The surface that the binder covers on this bacterial FHA domain-containing protein is part strand and part loop. An exposed strand offers nonpolar side chains and backbone groups free to hydrogen-bond, with an arginine nearby, while the neighbouring loops carry a cluster of acidic residues and a histidine.

The target's sequence is: MRGRLIVQATQAVLPLPVGRSEVFIGREDPVSNVFPDIDLTDHGGDEGGVSRRHARIFVQGGQLYLEDLNSTNFTYVNQQKLTPGQPHPLSNGDEIRFGRVKLTFSM

The binder, a nanobody of 116 residues, starts as: QVQLVESGGGLVQPGGRLRLSCAASGFSGPLRHVQWYRQSPGTERELVAAINNRTNYTDYGDSVKGRFTISRDNAKTTVYLEMNSLKPEDTATYYCSASVRGKLYWGRGTQVTVSS

In silico complex, binder last:
Amino acid sequence: MRGRLIVQATQAVLPLPVGRSEVFIGREDPVSNVFPDIDLTDHGGDEGGVSRRHARIFVQGGQLYLEDLNSTNFTYVNQQKLTPGQPHPLSNGDEIRFGRVKLTFSM
Amino acid sequence: QVQLVESGGGLVQPGGRLRLSCAASGFSGPLRHVQWYRQSPGTERELVAAINNRTNYTDYGDSVKGRFTISRDNAKTTVYLEMNSLKPEDTATYYCSASVRGKLYWGRGTQVTVSS
Repeated sequence: MRGRLIVQATQAVLPLPVGRSEVFIGREDPVSNVFPDIDLTDHGGDEGGVSRRHARIFVQGGQLYLEDLNSTNFTYVNQQKLTPGQPHPLSNGDEIRFGRVKLTFSM
Repeated sequence: QVQLVESGGGLVQPGGRLRLSCAASGFSGPLRHVQWYRQSPGTERELVAAINNRTNYTDYGDSVKGRFTISRDNAKTTVYLEMNSLKPEDTATYYCSASVRGKLYWGRGTQVTVSS
């Protein structure tokens, strides 16, 4: 996959991996040995209510999808709450929110 | 107190190369998310490159892709920007920024000038 997530509050850039078909998004928890591929811990993840395993981005049929993994504080795309377990297509410029952490998807 | 310091800028001819460095002081651990931005007078700041030092995921601005490479040392305390095939359009002040303990820091910048 390619593209990046940009943290709206700070403009920090979180790259997506080239050549990977799936990444997990969340907050790290070293005690439980949880280390997400896209780690929001340093970007307001604790204060924003981000789950340890909050969401995933994956490729299917050449399209990127975002799926909420039954998070506590939900996933939103362009202010619409995602149904847990139901993939939602991602497009360039989409606003994504994990709990209270806001990001922009860009390719 | 955390401080980022860029180095390696200078004057170079078109087609030349430079290597920029970004390092932190006031922080002894590895850097996590590091990005390079650049800005010319009268323009908006432009993303050049970004790296996630834990996963080694990288990203590049369209104007530098294939010419610039972001990397880091083994300890992940220094991040580099290798700039090849430099053009006059690459003339700018180059800034690094990095996330440390939940906050994004910026360096003072280093000047790169590409001119014949």

Residues are numbered sequentially along each chain, not by an antibody convention. Every structure and every effect on binding here comes from computation, not experiment.

At the outset, the binder's CDR1 loop reaches the target's acidic cluster and His43, CDR2 lies over the target's Pro15 and Pro17, and framework and CDR3 residues meet the target from Thr10 to Val13. Each step makes one or two replacements in the running best.

What happens with Y57A, which cuts a CDR2 tyrosine back to a methyl group? The modelled interaction gets much stronger. Tyr57 lies against the target's Pro15 and Pro17 and hydrogen-bonds to its Arg20. Alanine gives up that bond but keeps both prolines, and the binder's Arg32, Gln35 and Asn52 gain packing against the target's Asp39, Ala12 and Pro15, respectively. The smaller side chain probably lets the surfaces settle together. Y57A is carried forward.

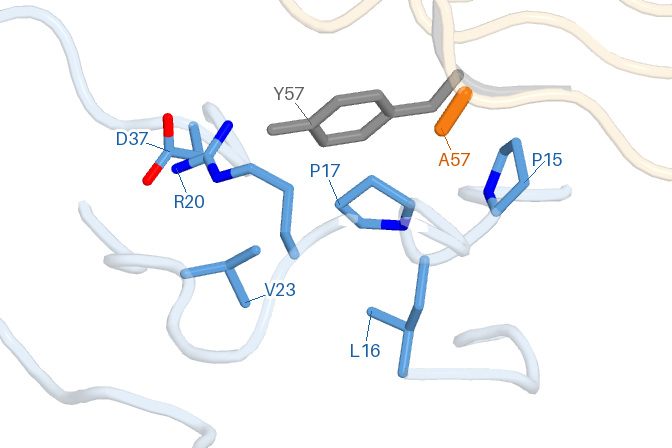
Y57A, with the old side chain gray, the new one orange, and target residues including Pro15, Pro17 and Arg20 blue. Throughout, dashed lines are the polar contacts of just the one model drawn; a bond that most other predictions lack is treated as absent in the text.

Does it matter which positive residue CDR1 carries, as in R32K? It does, and the modelled interaction strengthens. Lys32 keeps the arginine's salt bridges to the target's Glu28, Asp39 and Asp42, though it no longer packs against the aspartates. Meanwhile the binder's Thr55 meets target Pro17, and its Ala57 meets target Leu16. Since the charge is unchanged, the gain may come from better seating of CDR2. R32K joins the running best.

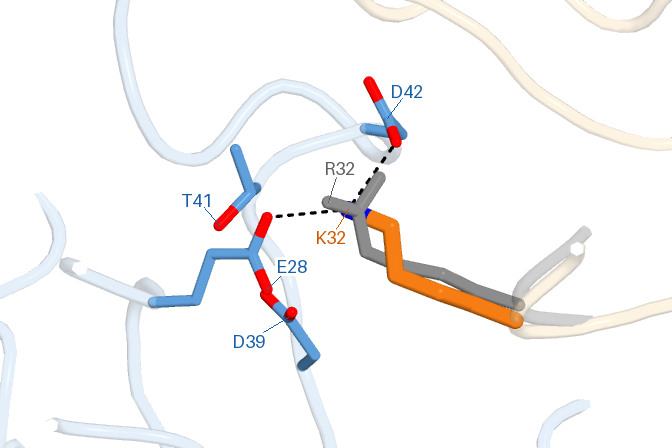
R32K beside the target's Glu28, Asp39 and Asp42.

What if a CDR2 amide grows by one carbon, through N52Q? The result is a much weaker modelled interaction. Asn52 rests on the target's Pro15 and hydrogen-bonds to the backbone of its Asp37, whereas glutamine only grazes the area. The binder's Arg54 also loses contacts with target Glu28, Pro36 and Asp39, and new hydrogen bonds from the binder's Gln35 and Gly102 do not compensate. The longer polar side chain seems to fit poorly, and Asn52 stays.

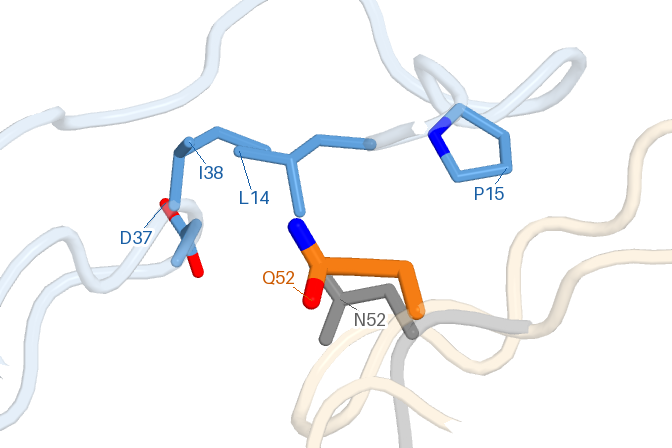
N52Q near the target's Leu14, Pro15, Asp37 and Ile38.

How does D59V, trading an acid for a nonpolar group in CDR2, fare? The modelled interaction gets weaker. Valine still packs against the target's Arg4 and Pro15 but cannot form the aspartate's salt bridge with Arg4. Losing that charge pair is the likely cost, even though the binder's Gln35 gains a hydrogen bond to the backbone of target Val13. Asp59 is retained.

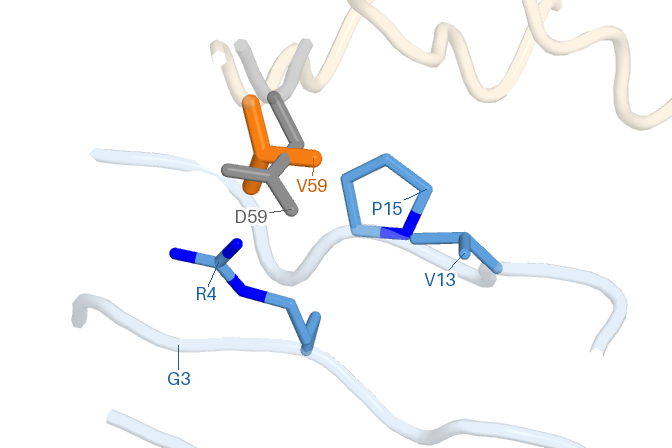
D59V with the target's Arg4, Val13 and Pro15.

What about I51L/G102Y, which alters CDR2 and CDR3 together? This pair greatly weakens the modelled interaction and is dropped. Residue 51 only brushes the target's Pro15 in either form. Tyr102 keeps the glycine's backbone hydrogen bond with target Asp42 and adds packing against the target's His43, Gly44 and Glu47. These contacts do not explain the loss, and this step cannot assign it to either replacement.

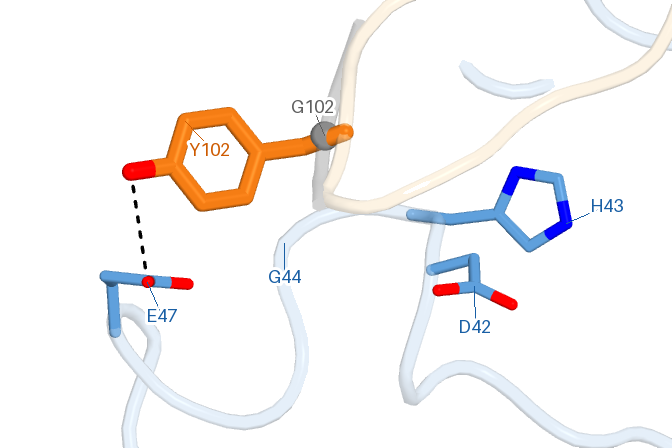
G102Y alongside the target's Asp42, His43, Gly44 and Glu47.

Where does A57V/S99T, which branches two small side chains, take us? To a far weaker modelled interaction. Val57 keeps the target's prolines but loses its Leu16. In CDR3, Ser99 packs against target Asp42 and hydrogen-bonds to target His43, while threonine merely rests on His43. The binder's Lys32 also loses its bridge to target Asp39, and its Asn52 loses target Pro15 and Asp37. Added bulk at either site may shift the binder, and neither replacement is kept.

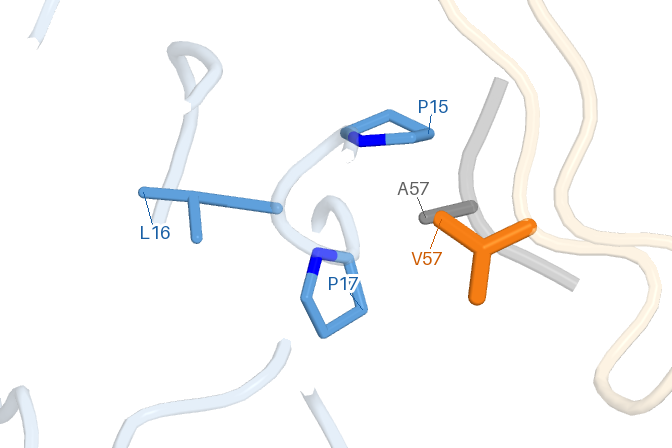
A57V against the target's Pro15, Leu16 and Pro17.

What does R101L, removing a charge from CDR3, do? It makes the modelled interaction weaker, so Arg101 remains. Both residues hydrogen-bond to the target's Asp42 through their own backbone, so direct contacts give no reason. Perhaps arginine contributes a longer-range attraction to the acidic loop, or suits the surrounding water better.

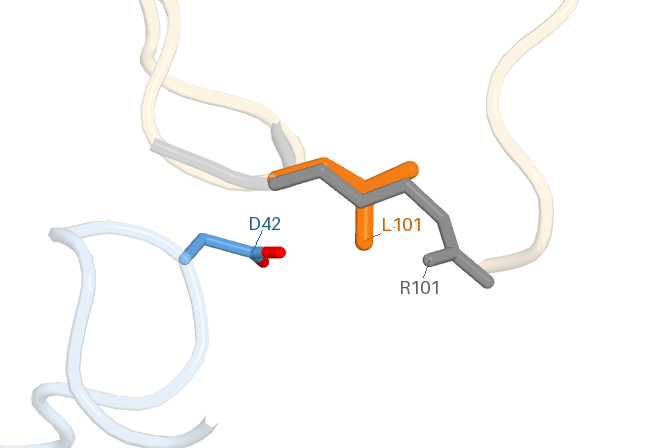
R101L next to the target's Asp42.

And I51V, which shortens a CDR2 side chain by one carbon? The modelled interaction stays about the same. Isoleucine and valine alike scarcely reach the target's Pro15, so there is apparently little contact to gain or lose. The running best keeps Ile51.

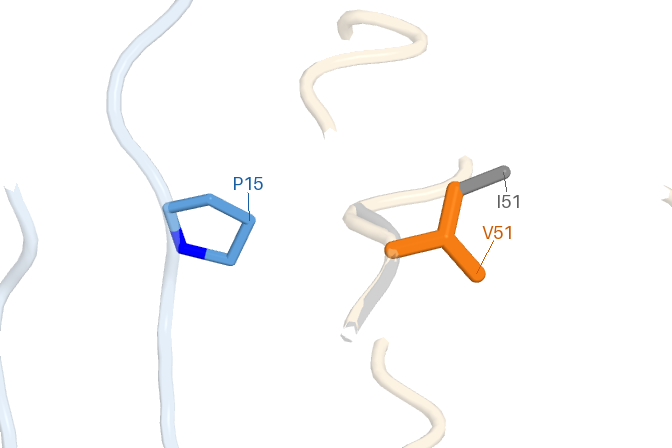
I51V near the target's Pro15.

How does CDR2 respond to a proline, in A57P? The modelled interaction becomes much weaker. Ala57 sits against the target's Pro15, Leu16 and Pro17, but the variant cannot be placed reliably, so its contacts are unknown. Proline restricts the backbone and removes its amide hydrogen, which could distort this part of the binder. Alanine stays.

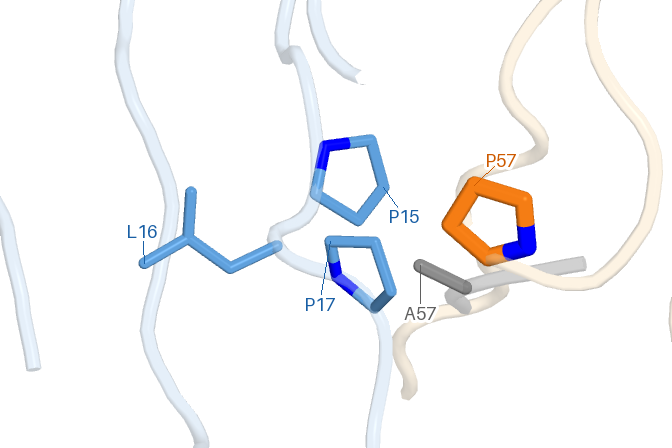
A57P with the target's Pro15, Leu16 and Pro17.

What comes of exchanging arginine for lysine in CDR2, with R54K? Here the modelled interaction weakens. Arg54 forms salt bridges with the target's Glu28 and Asp39, packs against its Phe35 and Asp39, and hydrogen-bonds to its Pro36 backbone. Lysine manages only packing against Phe35 and Pro36. Arginine's broad guanidinium group can engage several partners at once, which plausibly matters more than charge alone, and Arg54 is retained.

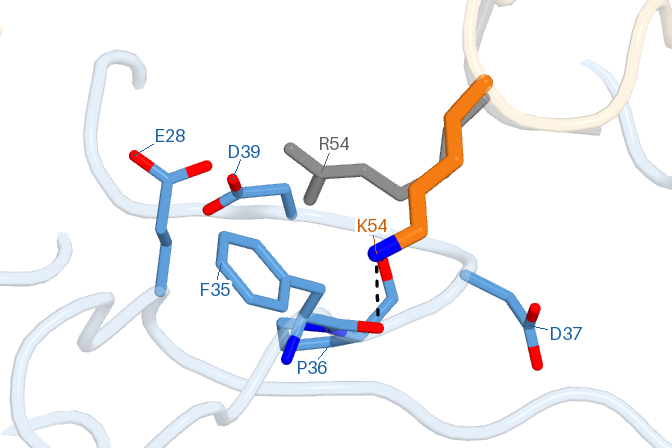
R54K among the target's Glu28, Phe35, Pro36 and Asp39.

Suppose two polar CDR2 residues turn nonpolar, in N52L/T55I: what follows? The modelled interaction gets stronger. Leu52 gives up the hydrogen bond to the target's Asp37 backbone but packs against its Leu14 as well as Pro15. Ile55 touches target Pro17 and Asp37, just as threonine does. The binder's His33 gains packing on target Ala12, and both it and the binder's Gln35 gain hydrogen bonds to the target's Val13 backbone, although the binder's Arg54 loses its bridges to Glu28 and Asp39.

A closer nonpolar fit along the strand seems to outweigh the lost polar contacts, which would also explain why leucine is accepted where glutamine is not. Neither replacement can claim the credit alone, and both are carried forward.

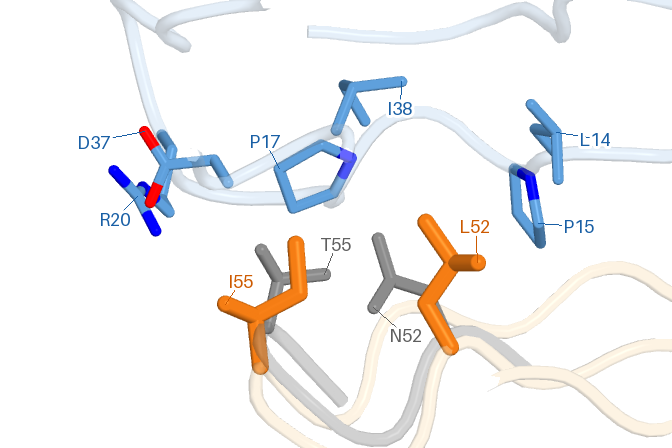
N52L/T55I with the target's Leu14, Pro15, Pro17 and Asp37.

What would you expect from K32E, a charge reversal in CDR1? The modelled interaction is essentially unchanged. The lysine's salt bridges to the target's Glu28, Asp39 and Asp42 vanish, and Glu32 only skims target Asp37. However, the binder's Arg54 recovers its bridges to Glu28 and Asp39, which may offset the loss. The two positions appear able to share the job of meeting the acidic cluster. Lys32 stays.

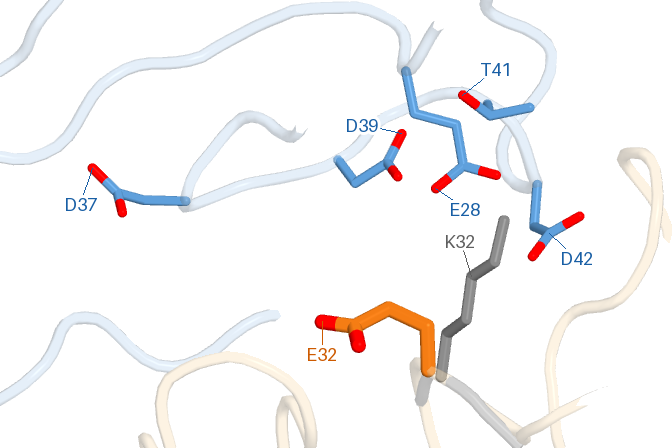
K32E near the target's Glu28, Asp37, Asp39 and Asp42.

What is the effect of adding positive charge with I55R/S99K? A much weaker modelled interaction, so both are discarded. Ile55 packs against the target's Pro17 and Asp37, and Ser99 against its Asp42 with a hydrogen bond to its His43, but the variant has no dependable placement to compare. One or both long side chains may lack room, despite the acids nearby.

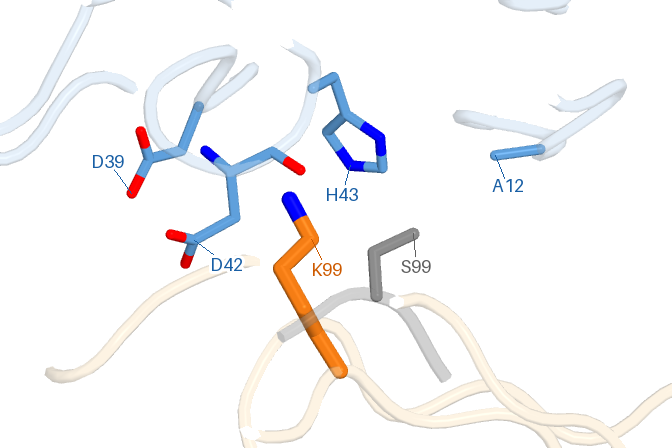
S99K with the target's Ala12, Asp39, Asp42 and His43.

And if two charges are neutralized, through D59Q/R101M? The modelled interaction weakens sharply, and the pair is set aside. In the running best, Asp59 bridges to target Arg4 and the Arg101 backbone bonds to target Asp42. How the variant sits is too uncertain to describe. The loss agrees with the earlier steps that remove each charge singly, though it cannot be divided between them.

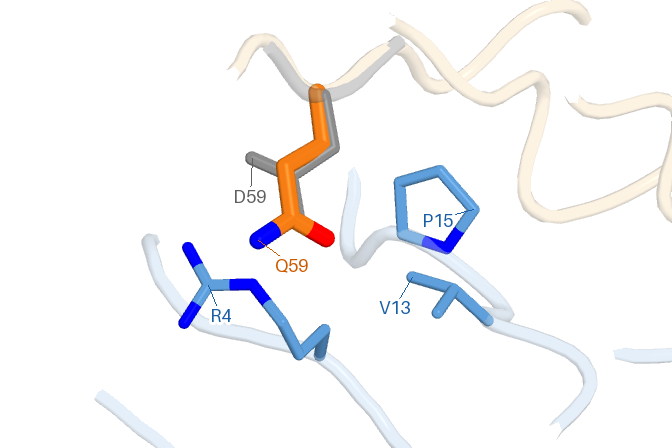
D59Q laid onto the earlier design's pose, near the target's Arg4, Val13 and Pro15.

How do two CDR2 replacements, A57V/D59Q, behave together? They leave the modelled interaction far weaker and are not kept. Val57 touches the same target prolines as alanine. Gln59 preserves packing on the target's Arg4 and Pro15 but reduces the salt bridge to a hydrogen bond, and the binder's Ala50 loses target Val13. Extra bulk at 57, lost charge at 59, or both could be responsible.

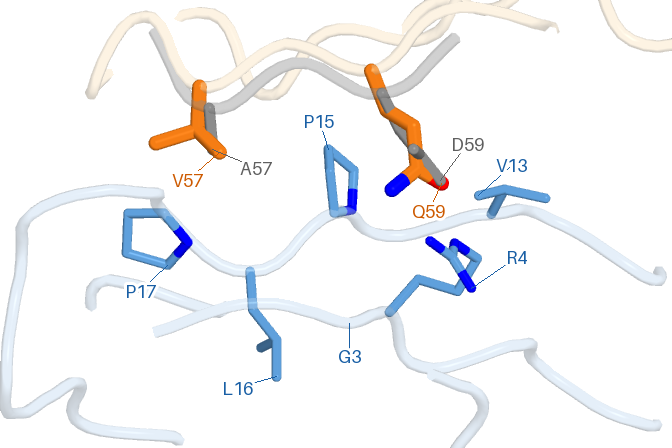
A57V/D59Q along the target's Arg4, Val13, Pro15 and Pro17.

What happens when two glycines gain large side chains, in G29F/G102L? The modelled interaction hardly moves. Position 29, in CDR1, makes no lasting contact either way. Leu102 keeps the backbone bond with target Asp42 and adds packing on the target's His43 and Gly44. The binder's Arg54 regains bridges to target Glu28 and Asp39, while its Ser99 loses the hydrogen bond to His43. Gains and losses may cancel, and the running best stands.

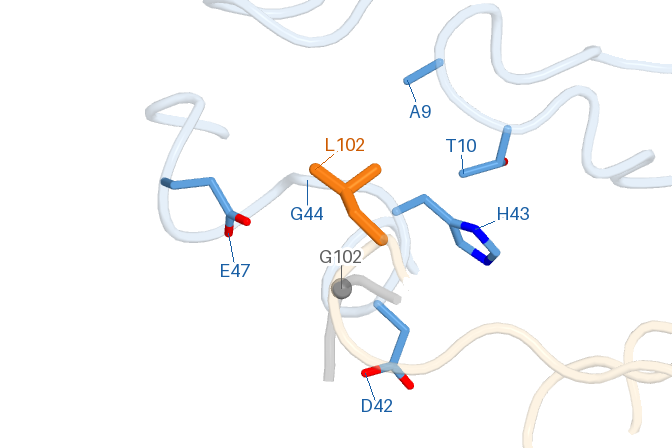
G102L beside the target's Asp42, His43 and Gly44.

What does G102Y do by itself? The modelled interaction holds roughly level, and glycine stays. Tyr102 packs against the target's Asp46, but the backbone bond with target Asp42 goes, as does the bond from the binder's Ser99 to target His43. This hints that the earlier I51L/G102Y loss involves Leu51 or the combination, although the running best has since changed.

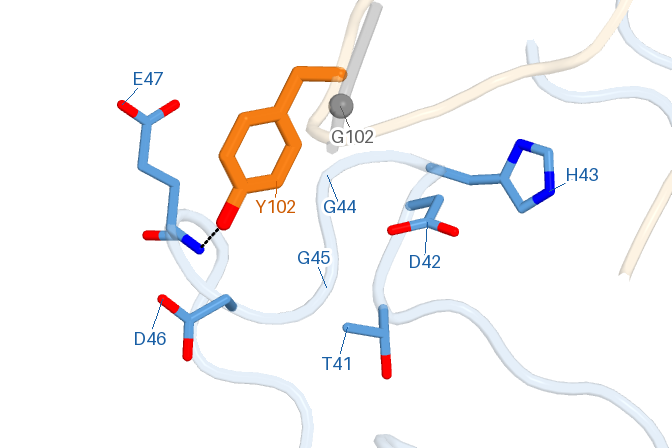
G102Y by the target's loop containing Asp42, His43 and Asp46.

How about Q35K/D59E, which puts a charge in CDR1 and lengthens the CDR2 acid? The modelled interaction gets much weaker, and neither is adopted. Gln35 packs on target Ala12 and bonds to the target's Val13 backbone, while Asp59 pairs with target Arg4. No trustworthy arrangement emerges for the variant. Lysine may be poorly accommodated against the uncharged strand, or glutamate may misplace its charge.

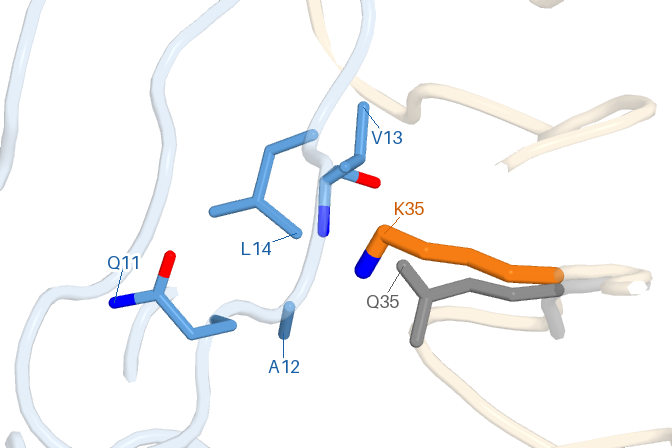
Q35K laid onto the earlier design's pose, beside the target's Gln11, Ala12, Val13 and Leu14.

Does moving a branch point in CDR3, with L104I, change anything? The modelled interaction is about as strong as before. Both isomers rest on the target's Thr10, suggesting that either shape serves. The binder's Ser99 loses its hydrogen bond to target His43 without evident cost. Leu104 is retained.

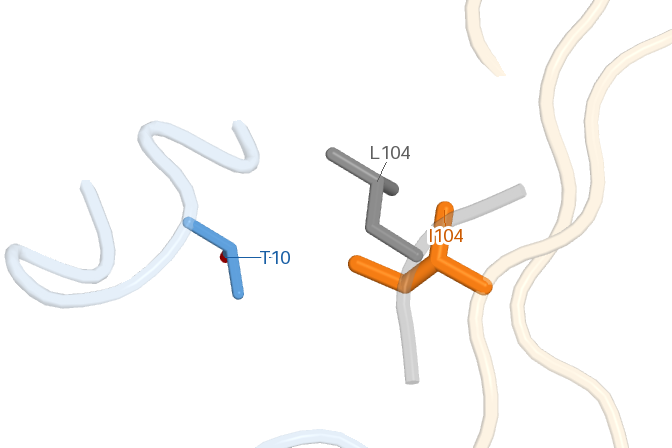
L104I against the target's Thr10.

The best design overall therefore carries R32K/N52L/T55I/Y57A. Its modelled interaction is much stronger than that of the starting design, and its interface is predicted with confidence.

Its sequence is: QVQLVESGGGLVQPGGRLRLSCAASGFSGPLKHVQWYRQSPGTERELVAAILNRINATDYGDSVKGRFTISRDNAKTTVYLEMNSLKPEDTATYYCSASVRGKLYWGRGTQVTVSS

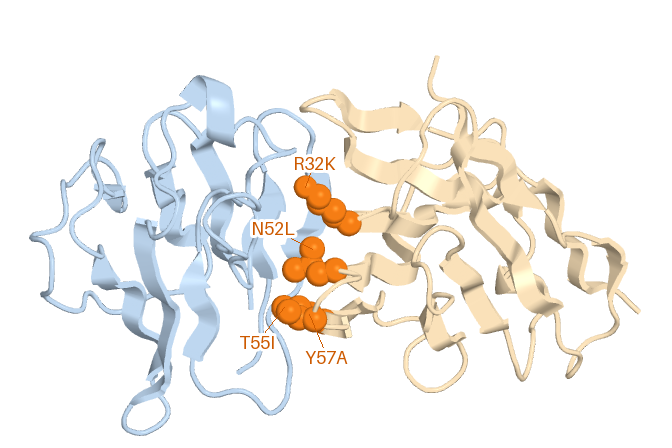
The whole final complex, with the target pale blue, the binder pale orange, and side chains that differ from the start as orange spheres.

So what does this target want from a binder? The predictions favor a close, mostly nonpolar fit along the target from Ala12 to Pro17. On the binder, that means a small alanine at 57, the clearest single gain, and leucine at 52 together with isoleucine at 55. The binder's Leu47 and Ala50 cover target Val13, while its His33 and Gln35 hydrogen-bond to that residue's backbone.

Around this patch, the predictions favor binder aspartate at 59 to meet target Arg4, and arginine at both 54 and 101 by the acidic loop. Lysine is preferred to arginine at binder position 32, though its salt bridges appear dispensable when Arg54 can take over. Extra packing from position 102 brings no predicted benefit.

The predictions argue against tyrosine or proline at binder position 57, glutamine at 52, lysine at 54, and loss of charge at 59 or 101. Valine at 57, larger residues at 99, leucine at 51, lysine at 35 and glutamate at 59 also deserve caution, though each is seen only as part of a pair.